Side-chain substitutions in a minibinder against RimM

The target is ribosome maturation factor RimM from Buchnera aphidicola subsp. Acyrthosiphon pisum.

Target sequence: MINISINKPIQPLLIGKVGKSYGILGWINIFSFTEEQEKIFNYLPWFFFKEKNWTRIQIKNWKKYKNNFIVHIKDISDRSVVSQFTNADIIISKHTLPALKKNDYYWNDIINYKVFNIDQHYLGTVINLIRTRNNDILIVKNKLKIHQKNILIPFIDNKIIKNVNTDKKFILVQWD

Starting binder sequence: MRRFREYFRPFSLEEIIRLLPDHFGPEGLKEVKKLYKKYKNNDIPFDEAADRLVDIALKAKKQ

Every structure and binding outcome described here is a computational prediction, not a measurement.

The first candidate carries D22E, at a binder loop residue that only grazes target K149. Predicted affinity is essentially unchanged, and the starting design remains the current lead. The longer glutamate rests against K149, apparently to little benefit.

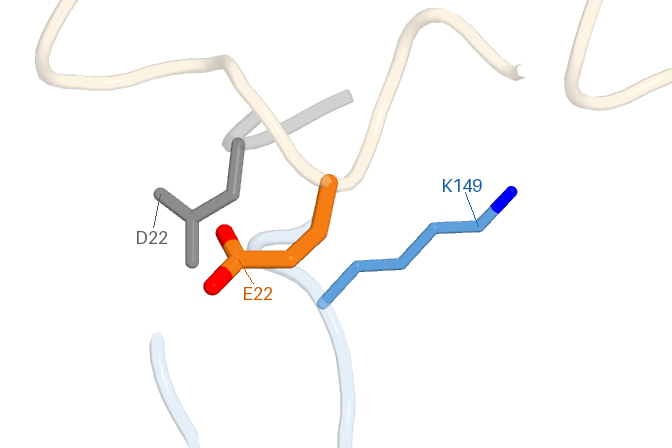
D22E beside target K149, with the old side chain in gray, the new one in orange and the target in blue. In every panel, a dashed line is a polar contact in that particular model; a bond that most other predictions lack is treated as absent in the text.

The next candidate combines R5I+E6N+D22E. In the binder's strand, R5 lies against target L100 and Y106 and pairs its backbone with Y105 and W107. The adjacent loop residue E6 brushes target T34, E35 and W107, and D22 grazes target K149. Predicted binding is weaker, and the set is dropped. No reliable pose emerges, so contacts cannot explain the decline.

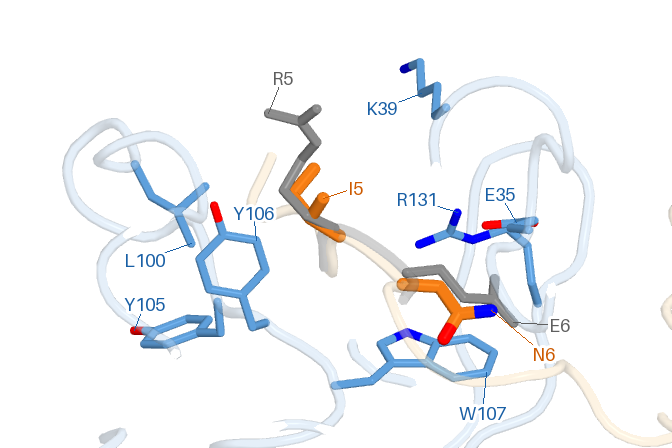
R5I and E6N near target E35, L100, Y105, Y106 and W107.

R5I alone replaces that same arginine beside target L100 and Y106. The predicted effect is neutral, and the lead stands. Isoleucine keeps target L100 and the pairing with Y105, and adds D104. Positive charge thus seems dispensable here, and the preceding decline probably involves E6N or the combination.

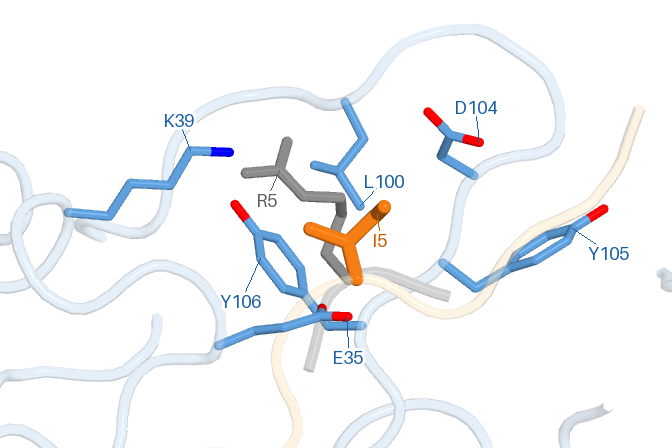
R5I among target L100, D104, Y105 and Y106.

H23F+V54T alters a loop histidine that touches target K149 and a third-helix valine seated against target I130, T132 and I137. This candidate is a far poorer predicted binder and is discarded. Its placement on the target is uncertain. A hydroxyl may be costly between two isoleucines, but neither substitution is isolated.

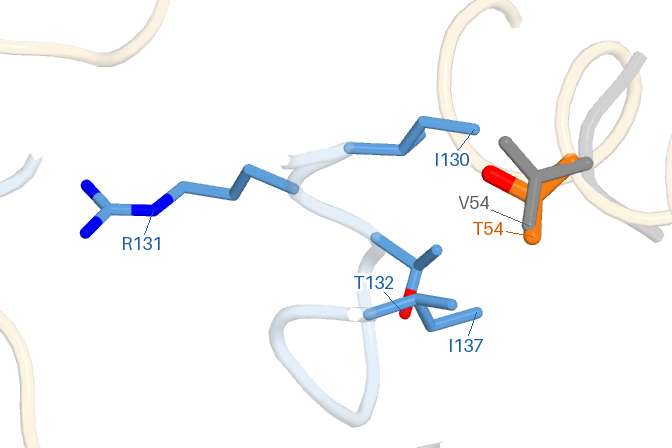
V54T with target I130, R131, T132 and I137.

In R5I+F8L+K61Q, the strand substitution beside target L100 and Y106 returns with two others. Loop residue F8 skims target L13, L14, I15, F33 and N108, while K61, in the binder's third helix, has no stable partner. Predicted affinity increases greatly, and this becomes the current lead. Q61 lies against target L152 and hydrogen-bonds to its backbone, I5 contacts target L100, D104 and Y106, and L8 is only loosely engaged. The glutamine amide plausibly anchors the end of the helix, although its contribution cannot be separated from the others.

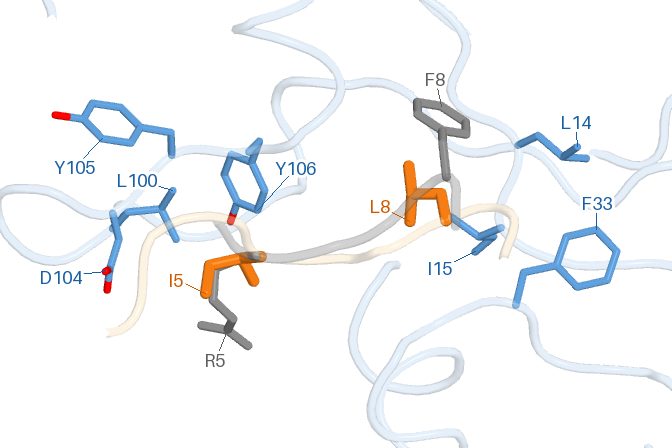
R5I and F8L with target L14, I15, F33, L100, D104 and Y106.

F4L+L19M+H23F is built on this lead. Strand residue F4 sits among target Y105, W107, I110, L129, D136 and F155, and first-helix L19 meets target I130 and I139. H23 now touches target N150 and L152, hydrogen-bonding to the N150 backbone. Predicted binding is about the same, so the lead is retained. L4 gives up target Y105 and L129, M19 keeps both partners, and F23 gains target I151 but loses the hydrogen bond. Small gains and losses may cancel.

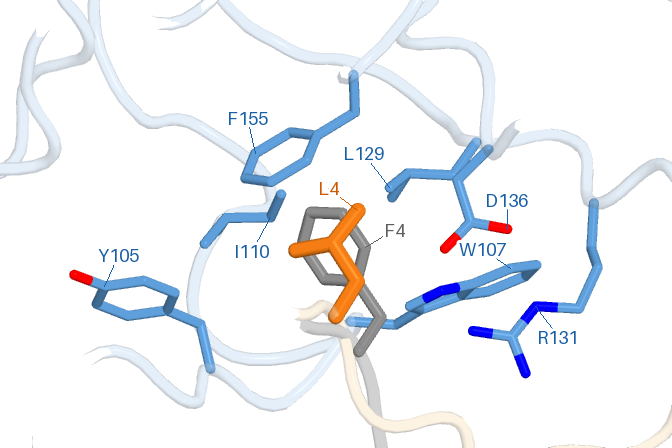
F4L among target Y105, W107, I110, L129, D136 and F155.

D51N neutralizes a third-helix aspartate that forms a salt bridge with target R133 and a hydrogen bond to its backbone. The substitution is predicted to impair binding and is not kept. Asparagine preserves the hydrogen bond and also touches target T132, but the salt bridge is gone. Because the two side chains are nearly the same size, lost charge is the likely cause.

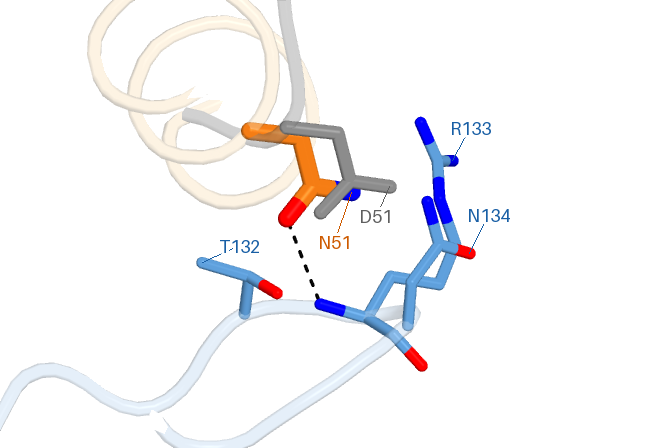
D51N beside target T132, R133 and N134.

H23Y+D51H replaces both the histidine that meets target N150 and L152 and the aspartate paired with target R133. Predicted affinity decreases, leaving the lead in place. Y23 hydrogen-bonds to the backbones of target N150 and I151, while H51 touches target T132, R133 and N134 without a salt bridge. Given D51N, the missing carboxylate is the simplest explanation, though tyrosine may contribute.

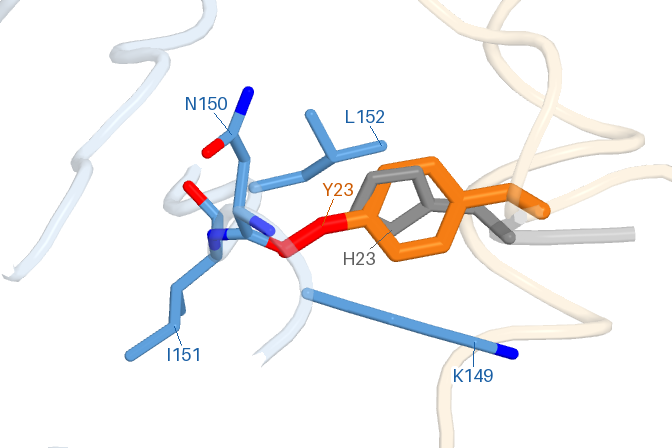
H23Y alongside target K149, N150, I151 and L152.

F4L is next made alone, shrinking the side chain surrounded by target Y105, W107, I110, L129, D136 and F155. The result is a slightly better predicted binder and becomes the current lead. Leucine retains target I110, D136 and F155 and the backbone hydrogen bond to R131. Nearby, binder R2 gains a hydrogen bond to the backbone of target K162, and binder R3 gains backbone pairing with target N103 and a salt bridge to D104. A smaller hydrophobe may let the strand settle more favorably.

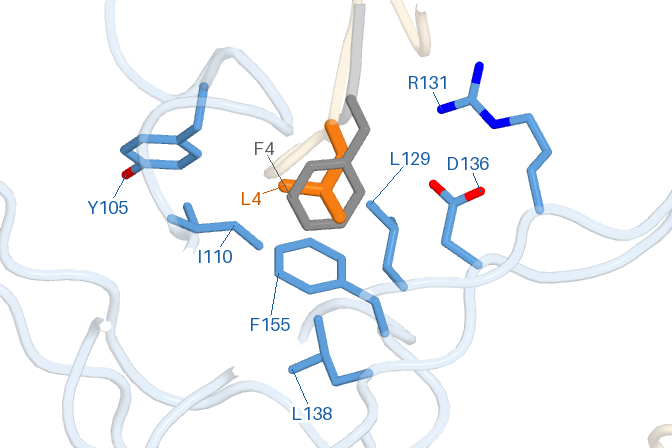
F4L with target Y105, I110, L129, R131, D136 and F155.

L19F+Q61V changes the leucine against target I130 and I139 and the glutamine bonded to target L152. Predicted binding is much weaker, and the pair is rejected. The complex cannot be modelled with confidence, so any explanation is tentative: valine cannot form the amide's hydrogen bond, and a rigid ring may crowd position 19.

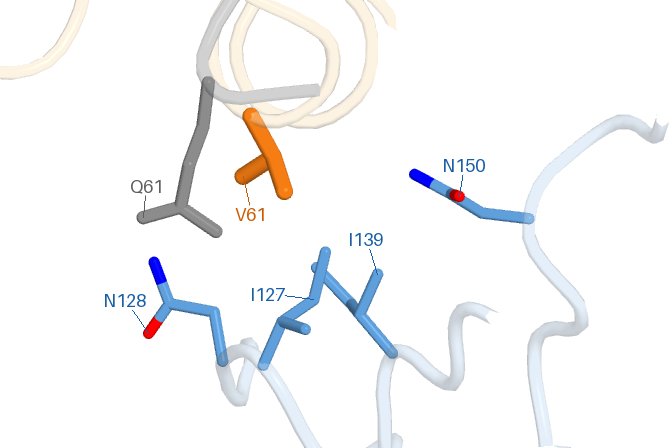
Q61V, with the old binder overlaid on the new pose and target I127, N128, I139 and N150 drawn.

Y7P+L19K+H23Y involves a loop tyrosine in light contact with target F33, E35 and W107, the leucine on target I130 and I139, and the histidine at target N150 and L152. The predicted effect is strongly negative, and the lead is unchanged. P7 meets target Y43, L97, Y106 and the E35 backbone, and Y23 hydrogen-bonds to target N150, but K19 has no persistent contact. A charge facing two isoleucines is a likely liability, though it is not tested alone.

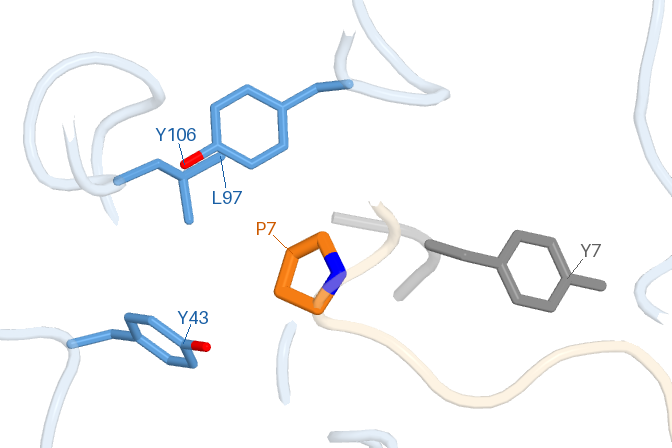
Y7P near target Y43, L97 and Y106, with the old binder overlaid on the new pose.

In M1Q+E6N, the original terminal methionine only brushes target N103, D104 and D157. E6 by now touches target T34 and Y106 and hydrogen-bonds to E35 and Y43, with its charge close to that of E35. Predicted binding is stronger, giving a new lead. Q1 stays peripheral, N6 rests on target W107, and binder Y7 gains backbone pairing with target E35. Relief of repulsion between carboxylates may be responsible. E6N also appeared in a poorer candidate made from the starting design, where E6 scarcely reached E35, so any benefit probably depends on context.

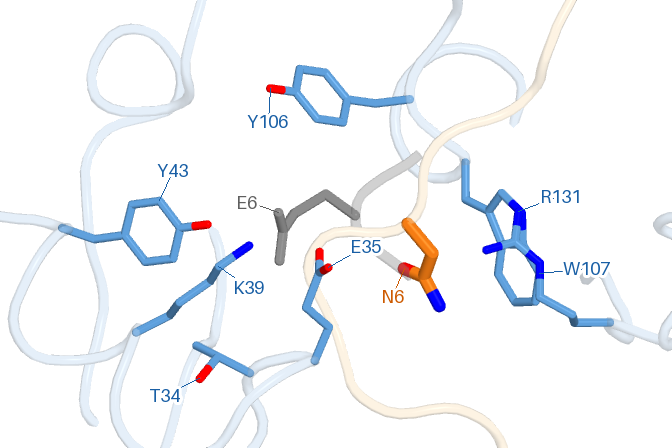
E6N among target T34, E35, Y43, Y106 and W107.

L4M exchanges the strand leucine that now contacts target Y105, W107, I110, D136 and F155. Predicted affinity decreases, so leucine stays. Methionine reaches target L129 but loses Y105, and binder R2 and R3 lose their hydrogen bonds to target K162 and N103. Those bonds arrived with F4L, suggesting that a compact, branched side chain positions the strand better than either longer one.

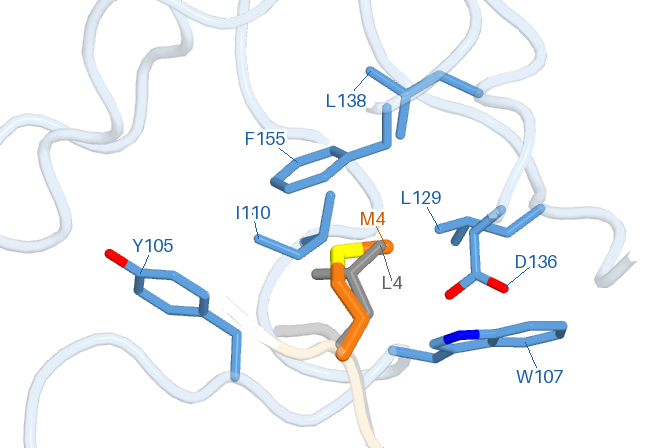
L4M with target Y105, W107, I110, L129, D136 and F155.

L19M+A50R alters a leucine that in the current lead touches only target I139 and a third-helix alanine with no consistent contact. The pair is predicted to improve binding slightly and is carried forward. M19 spans target N128, I130 and I139. R50 lies against target R131 and T132 and hydrogen-bonds to the R131 backbone. Either substitution could supply the gain, which the nearby positive charge of target R133 may limit.

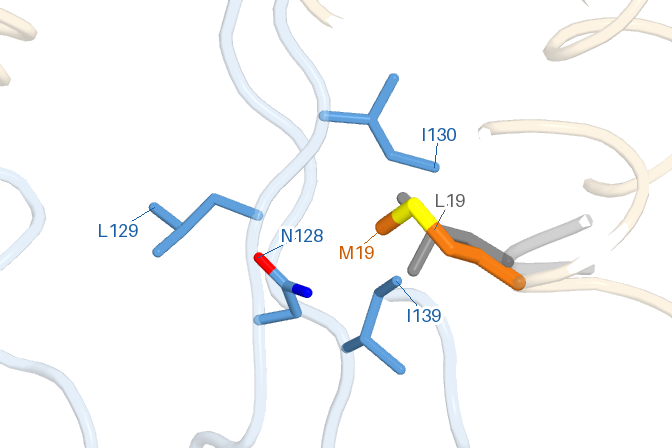
L19M beside target N128, L129, I130 and I139.

This candidate is the best overall, differing from the start by M1Q+F4L+R5I+E6N+F8L+L19M+A50R+K61Q. It is a far better predicted binder than the starting design, and its interface is modelled with confidence.

Final binder sequence: QRRLINYLRPFSLEEIIRMLPDHFGPEGLKEVKKLYKKYKNNDIPFDEARDRLVDIALKAQKQ

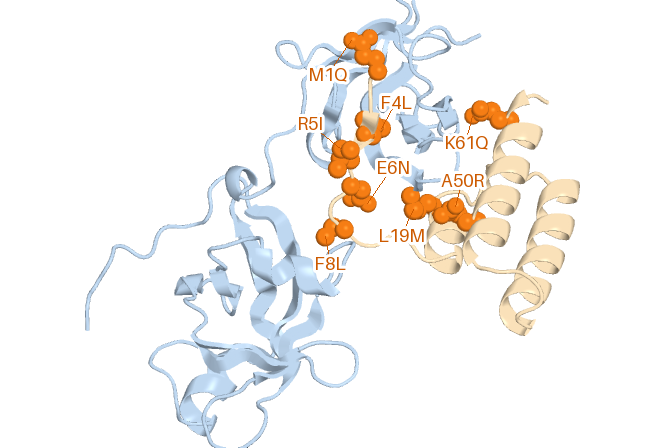
The whole final complex, with the target in pale blue, the binder in pale orange and side chains that differ from the start as orange spheres.

Against RimM, the predictions favor a short binder strand, positions 3 to 5, whose backbone pairs with target N103, Y105 and W107. Position 4 faces target I110 and F155 and is best filled by leucine, slightly ahead of phenylalanine and clearly ahead of methionine. Position 5 accepts arginine or isoleucine, and a neutral residue seems preferable at position 6 when it approaches target E35.

Beyond the strand, the predictions favor nonpolar side chains at binder positions 16, 19, 20, 54 and 58, covering target I130, I137, I139 and L152, with leucine or methionine at 19. They also favor aspartate at 51 to pair with target R133 and, less certainly, glutamine at 61 and arginine at 50 to bond to the target backbone. Removing the charge at 51 is best avoided. Lysine or phenylalanine at 19, threonine at 54 and valine at 61 also warrant caution, as each accompanies a large predicted loss, though only in combination with other substitutions.